**A minibinder for an AMP-binding protein: greasy helices beside a charged rim**

The chemical problem here is a mixed surface. The target, an AMP-binding protein from Adlercreutzia mucosicola, offers oily and aromatic side chains on its helices, with basic residues and polar strand edges close by. A binder has to cover the grease without leaving charges unpaired. Everything that follows, structures and outcomes alike, is computed from predicted models and judged at the modelled interface, not measured.

Target sequence: MSVYNQVSFYGQGSDMTASRFLKEVSRECREHPDRVAYFTSRGGVSDFLTYGELDRWSDGLAAFLRREAPEGKPVVVYGHKSPLMLVSFFAAVKAGLPYAPIDIAYPADRVADILEQIGRPLVISLSDDPLVADAYLAERVLGKDEVHAACM

Starting binder, 94 residues: MGKLVDSYTDDLITVELYENDDGTYTIVIKRNDDDEEEVTLPKLSKETAENVFKLVVLFIELLRQATSETPLSPKELFDFVVAFASDHVEGFQQ

Modelled complex:
């Protein structure tokens, strides 16, 4: 299943096969892999993600998700303004998997309701703090270090 | 002045890229269902503005692919996008 797996939930405006910007970013990944795609400065330490890294990390994470993600369920991406969040979405699309973003600001009861509705998904947790829902509600929770390892 | 260079719009959100008279760039992010929710990222270099614009719009498109189990309200989509865009701009400017 391709990066263009269309989930009917958001309709025609979300058709990634027609996305000019997916095409433009994909071209940057091929033609200018050393160019900075995302720059962040958290905790006083500068960090950045190149287009080559976006491509390679999402390929690695996609391969991991194809092996490890429970069938028939969205992958949950729990985070806030992180380059790994973009990588995670790319990886899910590349793996042909639906995904469900959850902001770290969501109340715990809403997070729990979402995880229960999905039915114990794999959760990519990109927060420095633990997921605000009980761990048994997820099949598996990958923290930042595990996500980085999977991208390699 | 303020020449529109590129834009993205859907039923929930609009993102506009402007070239200012002084050669800097401005990105404007608007919530389409609330005229009072608008964020402006001003005085960007061309390289930063073009890069941020394409990644922000791609981020919007990816968020809109999310499943119905986590439907994003217009406010939630706007907040995700503004946080992403602001962090990205701050990184390039620091």
């Amino acid at each position: 299943m391709s990066v263009y797996n269309q989930v009917s939930f958001y309709g025609q405006g979300s058709d990634m096969t027609a996305s000019r910007f997916l095409k433009e970013v994909s071209r940057e990944c091929r033609e200018h892999p050393d160019r900075v795609a995302y720059f962040t400065s958290r905790g006083g330490v500068s960090d950045f993600l190149t287009y080559g890294e976006l491509d390679r990390w999402s390929d690695g994470l996609a391969a991991f998700l194809r092996r490890e993600a429970p069938e028939g369920k969205p992958v949950v991406v729990y985070g806030h303004k992180s380059p790994l969040m973009l990588v995670s979405f790319f990886a899910a699309v590349k793996a042909g998997l639906p995904y469900a973003p959850i902001d770290i600001a969501y109340p715990a009861d809403r997070v729990a309701d979402i995880l229960e509705q999905i039915g114990r998904p794999l959760v990519i947790s990109l927060s420095d703090d633990p997921l605000v829902a009980d761990a048994y509600l997820a099949e598996r929770v990958l923290g930042k270090d595990e996500v980085h390892a999977a991208c390699m | 002045m303020g020449k529109l260079v590129d834009s993205y719009t859907d039923d929930l959100i609009t993102v506009e890229l402007y070239e200012n008279d002084d050669g800097t760039y401005t990105i404007v992010i608007k919530r389409n269902d609330d005229d009072e929710e608008e964020v402006t990222l001003p005085k960007l270099s061309k390289e930063t503005a073009e890069n941020v614009f394409k990644l922000v719009v791609l981020f919007i498109e990816l968020l809109r692919q999310a499943t119905s189990e986590t439907p994003l309200s217009p406010k939630e989509l706007f907040d995700f996008v503004v946080a992403f865009a602001s962090d990205h701009v701050e990184g390039f400017q620091q």

The starting binder uses two helices. In its first, L58 sits among target residues F21, L22, V25 and F90, while L62 and L63 reach F89. In its second, E76 pairs with the target's R110, and D87 hydrogen-bonds to Y38 and T40. Each variant below is built on the best design so far, which I call the parent.

1. The first variant carries three mutations: Q to A at position 65, E to S at position 76 and F to L at position 80. In the parent, Q65 on helix 1 packs against the target's M16. On helix 2, E76 forms a salt bridge with R110 and F80 covers M85, P101 and D103. When introduced into this binder, the three together are predicted to impair binding to the target, by a large margin. The model finds no pose it trusts, so there are no new contacts to read. One likely contributor is E76S, which removes the negative charge facing R110. The parent stays.

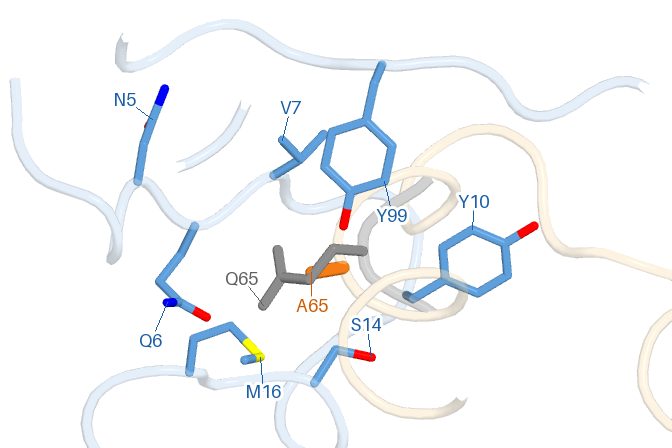
Q to A at position 65, laid onto the earlier design's pose, with the old side chain gray, the new one orange and target residues including M16, Y10 and Y99 blue. Each close-up shows one of several predicted models, with close polar atoms joined by dashes; only those that persist from model to model count as bonds in the text.

2. Next come L to F at position 58, L to F at position 63 and D to R at position 87. L58 fills the space between F21, L22, V25 and F90 of the target; L63 lies on F89 and P101; D87, on helix 2, hydrogen-bonds to Y38 and T40 and rests on K81. As a variant of the parent, this is predicted to be a much weaker binder of the target. Again no reliable pose emerges. The arginine probably hurts, since it brings a positive charge towards the target's K81, but the larger rings on helix 1 may share the blame. The parent is unchanged.

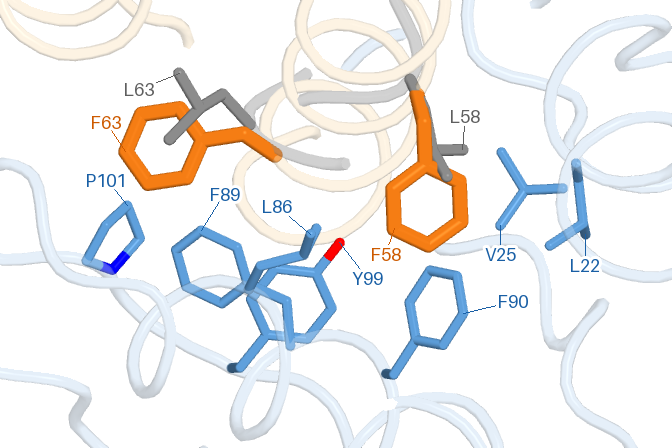
L to F at positions 58 and 63, laid onto the earlier design's pose, with target residues including L22, V25, F89, F90 and P101.

3. This variant changes only helix 1: K to L at position 54, F to E at position 59, A to G at position 66 and E to Y at position 69. K54 packs on the target's V25 and pairs with E28, F59 lies on F89, A66 touches P101, and E69 makes only slight contact with P74 and Q117. For this set against the target, the prediction is favorable, and strongly so. L54 now packs on F21, E24 and V25, and Y69 covers P74, Q117 and I118. E59 and G66 keep only light contact, and some helix 2 contacts disappear. A likely reason is the added nonpolar and aromatic surface at 54 and 69, though the four are never separated. All four carry forward into a new parent.

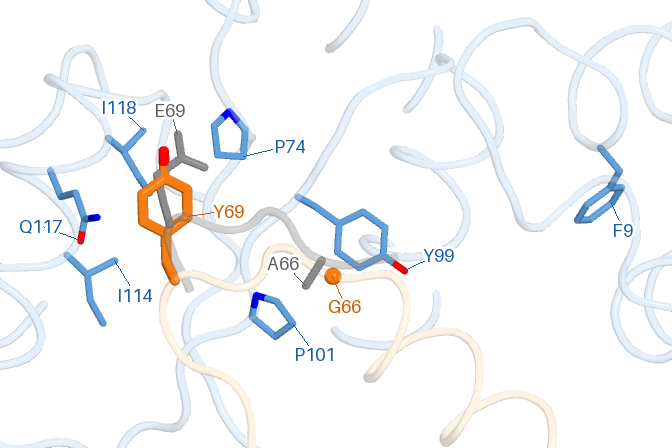
E to Y at position 69 and A to G at position 66, with target residues including P74, Y99, P101, Q117 and I118.

4. Now F to Y at position 53, L to F at position 72 and F to A at position 80. In the parent, F53 packs on the target's F21, L72 in the loop only grazes Y106, and F80 lies against K81. Think of this trio as a predicted downgrade to binding, plain rather than large. Y53 still packs on F21 and F72 gains P101, but A80 holds nothing steadily, and the pose shifts. Cutting phenylalanine back to a small alanine probably costs contact surface. The parent stands.

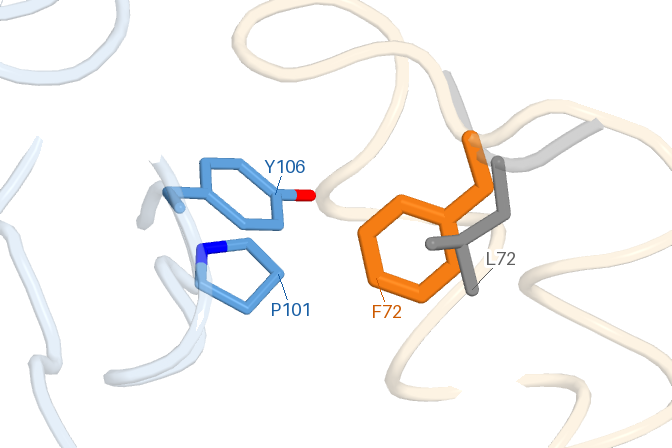
L to F at position 72, with target residues P101 and Y106.

5. The mutations here are N to R at position 51, V to A at position 57 and A to S at position 83. N51 lightly meets the target's V36 and Y51, V57 packs on F21, and A83 brushes K81. The combination is predicted to strengthen binding to the target. R51 packs on R35 and hydrogen-bonds to the backbone of V36, despite sitting near a like charge. A57 keeps F21, while S83 finds no steady partner. The longer, polar arginine may help by reaching V36, but the pose also moves, so the credit stays shared. These three join the parent.

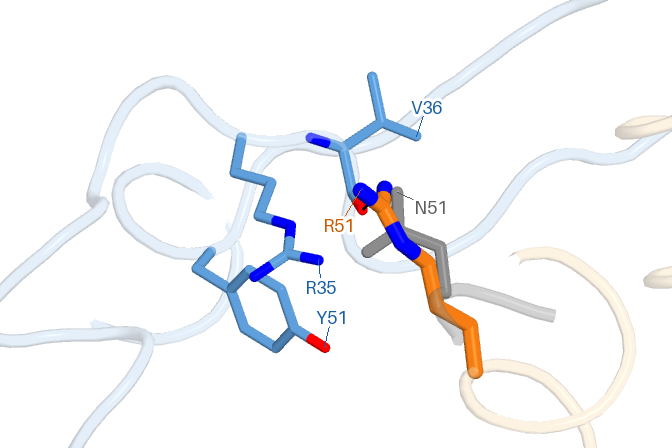
N to R at position 51, with target residues R35, V36 and Y51.

6. Here we take D to E at position 6, E to W at position 90 and Q to L at position 94. D6 forms a salt bridge with the target's R20, E90 forms one with K81, and Q94, in the final loop, hydrogen-bonds to S41. If this variant is tested, it should, on prediction, come out behind the parent. E6 keeps R20. W90 packs on S41 instead of pairing with K81, though the binder's D87 takes up that charge, and L94 hardly meets S41. Leucine cannot replace the side-chain hydrogen bond of glutamine, which is one plausible cost. The parent remains.

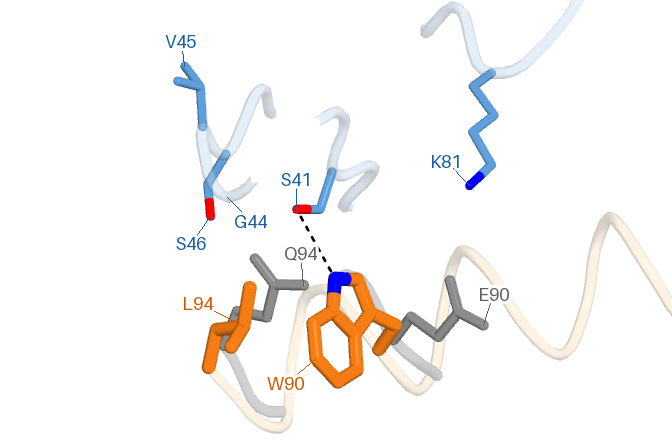
Q to L at position 94 and E to W at position 90, with target residues S41, G44, V45, S46 and K81.

7. This time it is I to V at position 13, F to V at position 80 and D to Q at position 87. I13 has no steady target contact, F80 packs on the target's F89 and P101, and D87 hydrogen-bonds to Y38, T40 and the backbone of S41 while lying on K81. When introduced into this binder, these mutations are predicted to impair binding severely. V80 keeps P101 but loses F89; Q87 keeps Y38 and K81 but loses the bonds to T40 and S41. Losing the negative charge near K81 probably matters, though F80V is a rival explanation. Nothing carries forward.

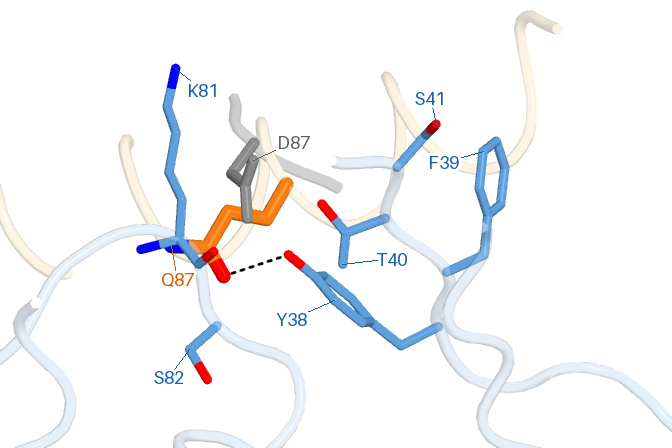
D to Q at position 87, with target residues including Y38, T40, S41 and K81.

8. Four mutations: R to K at position 51, E to F at position 59, F to L at position 80 and Q to R at position 94. R51 packs on the target's R35 and bonds to the V36 backbone; E59 packs on F89 and hydrogen-bonds to Y99; F80 covers F89 and P101; Q94 bonds to S41. As a variant of the parent, this is predicted to be a far weaker binder. K51 stays near R35's like charge without the V36 bond. F59 retains F89, L80 makes only faint contact, and R94 adds F39 while keeping S41. Lysine's lost hydrogen bond is one likely cost among several. The parent holds.

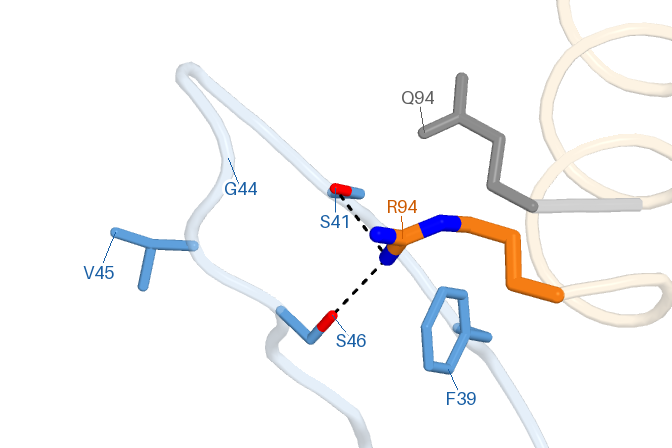
Q to R at position 94, with target residues F39, S41, G44, V45 and S46.

9. The next set is L to Y at position 58, E to S at position 76 and F to L at position 80. L58 sits among the target's F21, L22, V25 and F90, E76 pairs with R110, and F80 packs on F89 and P101. For this set against the target, the prediction is strongly unfavorable. Y58 actually keeps its neighbors and adds L86, but S76 has no steady contact and L80 moves to K81. The likelier cost is the charge pair with R110, which serine cannot make. The parent is kept.

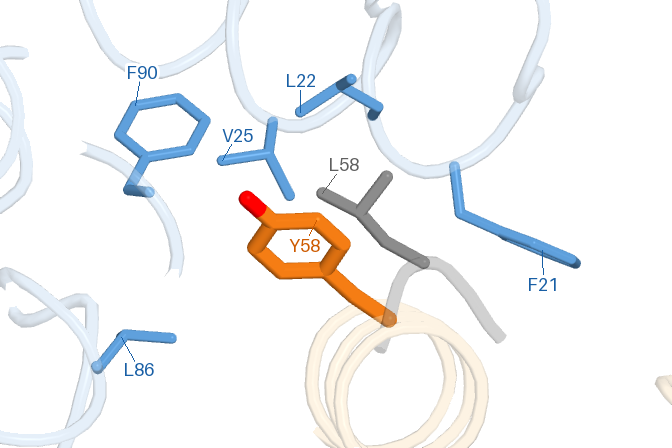
L to Y at position 58, with target residues F21, L22, V25, L86 and F90.

10. Consider R to Y at position 51, L to G at position 58 and F to N at position 80. The old residues are the same R51 beside the target's R35 and V36, L58 among F21, L22, V25 and F90, and F80 on F89 and P101. Think of this variant as a large predicted downgrade to binding. Y51 makes only glancing contacts, G58 just touches F21 and L22, and N80 keeps P101 alone. Glycine has no side chain to fill the greasy site, which probably accounts for part of the loss. The parent is unchanged.

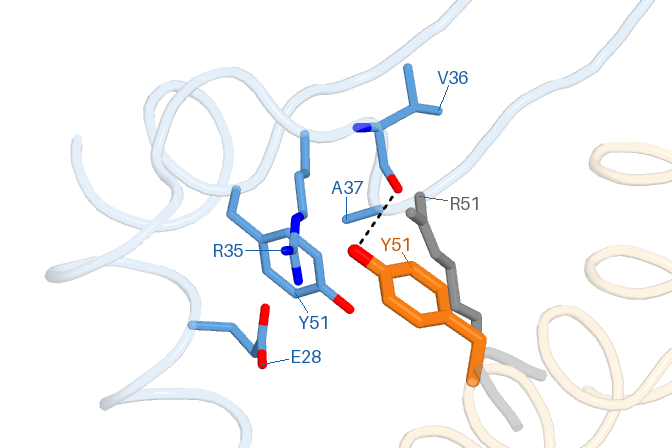
R to Y at position 51, with target residues E28, R35, V36, A37 and Y51.

11. On helix 1 again: L to I at position 54, E to F at position 59 and E to K at position 61. L54 packs on the target's F21, E24 and V25, E59 bonds to Y99 and lies on F89, and E61 only skims S19. The trio is predicted to weaken binding to the target greatly. Yet I54 loses only V25, F59 gains L86 and F90, and K61 forms a salt bridge with D15. The contacts do not explain this result; a richer contact list is no guarantee. The parent stays.

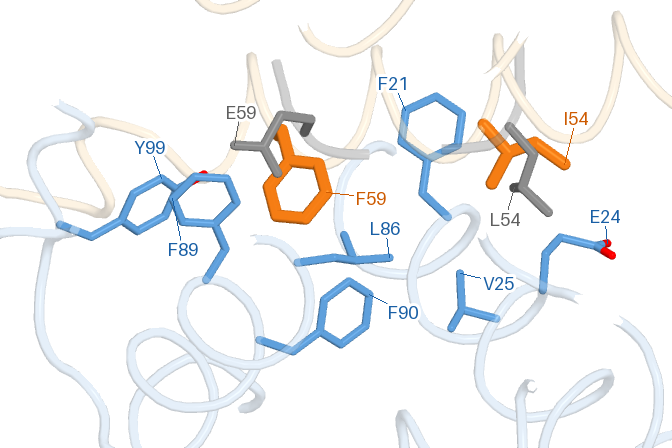
E to F at position 59 and L to I at position 54, with target residues including F21, E24, V25, F89, F90 and Y99.

12. Now L to K at position 54, A to K at position 57, L to I at position 63 and L to F at position 72. L54 packs on the target's F21, E24 and V25, A57 on F21, L63 on Y99 and P101, and L72 on A100, P101 and I114. If tested, this variant should, on prediction, come out far behind the parent. The model offers no trustworthy pose. Two added lysines facing a largely nonpolar patch are a likely burden, but four changes at once leave the cause open. None is adopted.

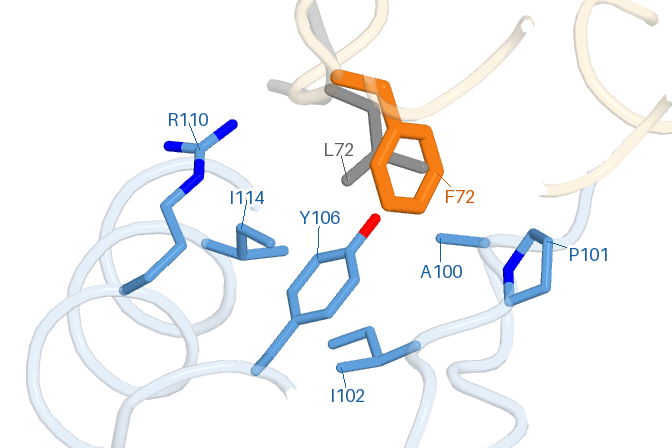
L to F at position 72, laid among target residues including A100, P101, Y106, R110 and I114.

13. This variant has L to Q at position 58, R to Y at position 64 and E to I at position 90. L58 lies among the target's F21, L22, V25 and F90, R64 has no steady target contact, and E90 pairs with K81. When introduced into this binder, the set is predicted to impair binding to the target heavily. Q58 holds V25 and F90 but loses F21 and L22, Y64 still finds nothing, and I90 loses K81. A polar side chain probably suits this oily site poorly, and the missing charge pair may add to it. The parent survives.

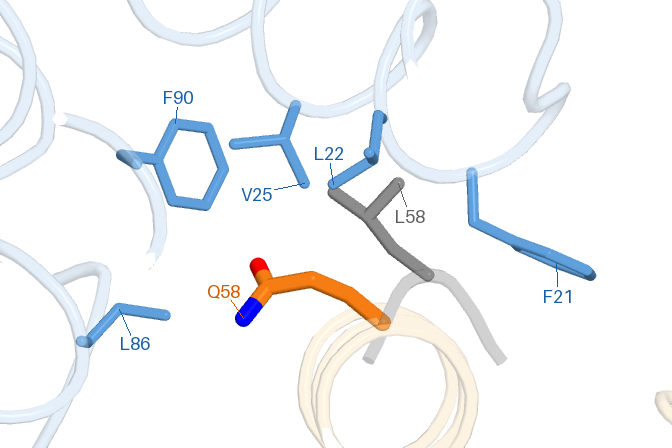
L to Q at position 58, with target residues F21, L22, V25, L86 and F90.

14. Here are Y to F at position 8, S to K at position 68 and T to A at position 70. Y8, on the binder's first strand, packs on the target's F21; S68 has no steady contact; T70, in the loop, packs on A100. As a variant of the parent, this is predicted to be a stronger binder of the target. F8 keeps F21, K68 remains without a steady contact, and A70 now meets I114. The pose shifts: L62 gains F89 and F90, while E59 loses F89 and Y99. The direct contacts barely account for the gain, and no single mutation can claim it. All three enter the parent.

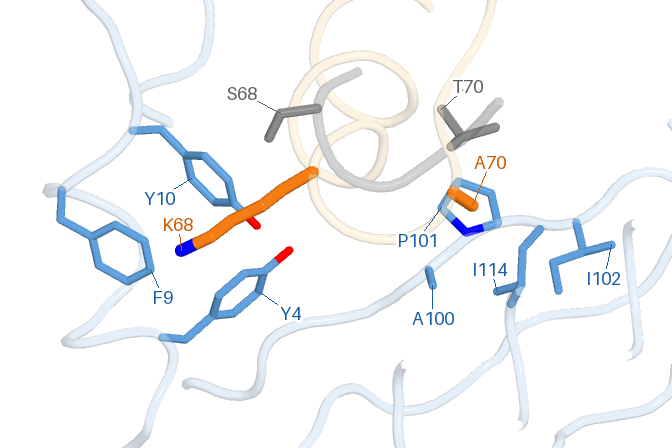
T to A at position 70 and S to K at position 68, with the old binder laid onto the new pose and target residues including Y10, A100, P101 and I114.

15. Finally, I to V at position 29, E to D at position 61 and L to Q at position 63. I29 has no steady target contact, E61 packs on the target's M16 and hydrogen-bonds to S19, and L63 packs on F89 and P101. For this set against the target, the prediction is unfavorable, though not drastically. V29 still touches nothing steadily, D61 keeps S19 but loses M16, and Q63 retains F89 and P101. Aspartate's shorter side chain may explain the lost M16 contact, while a polar residue at 63 is a second suspect. The parent stands.

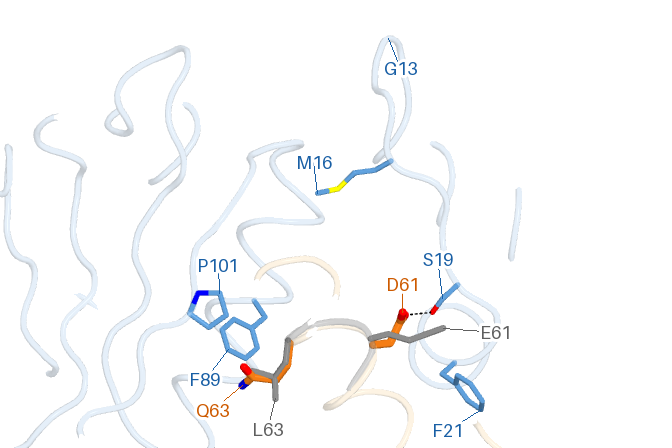
L to Q at position 63 and E to D at position 61, with target residues including M16, S19, F89 and P101.

The best design overall is therefore the variant from paragraph 14, predicted to be far better than the starting binder.

Final binder: MGKLVDSFTDDLITVELYENDDGTYTIVIKRNDDDEEEVTLPKLSKETAERVFLLVALEIELLRQGTKYAPLSPKELFDFVVSFASDHVEGFQQ

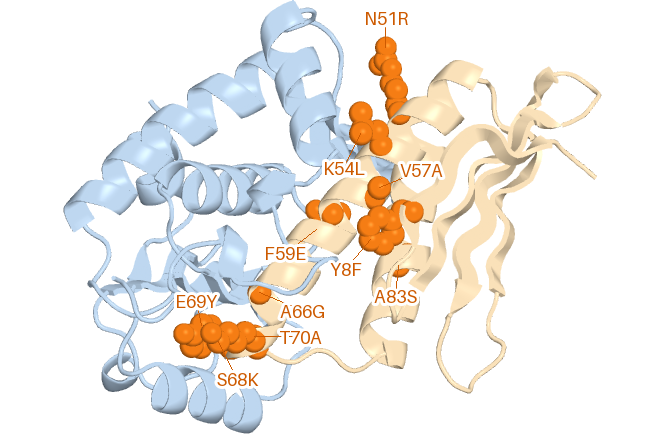
The whole final complex, with the target pale blue, the binder pale orange and the side chains that differ from the start shown as orange spheres.

So what does this target want? On helix 1, the predictions favor leucine at 58, against F21, L22, V25 and F90: phenylalanine, tyrosine, glycine and glutamine all appear in much weaker variants, though never alone. Leucine at 54 and a small alanine at 57 also fit this greasy patch, and L62 and L63 extend it to F89. Arginine is favored at 51 over lysine or tyrosine, and tyrosine at 69 covers P74. Glutamate at 59 is favored over phenylalanine, for reasons the contacts leave unclear.

On helix 2, the predictions favor acids facing bases: E76 for R110, and D87 for K81 and R42. Phenylalanine at 80 outlasts leucine, alanine, valine and asparagine, always in mixed company. At the edges, D6 meets R20 and Q94 bonds to S41. What to avoid, then, is polar or charged side chains in the oily patch, and loss or reversal of the acids near the target's basic residues. These are predicted preferences, drawn mostly from combined mutations, so single changes are the natural next test.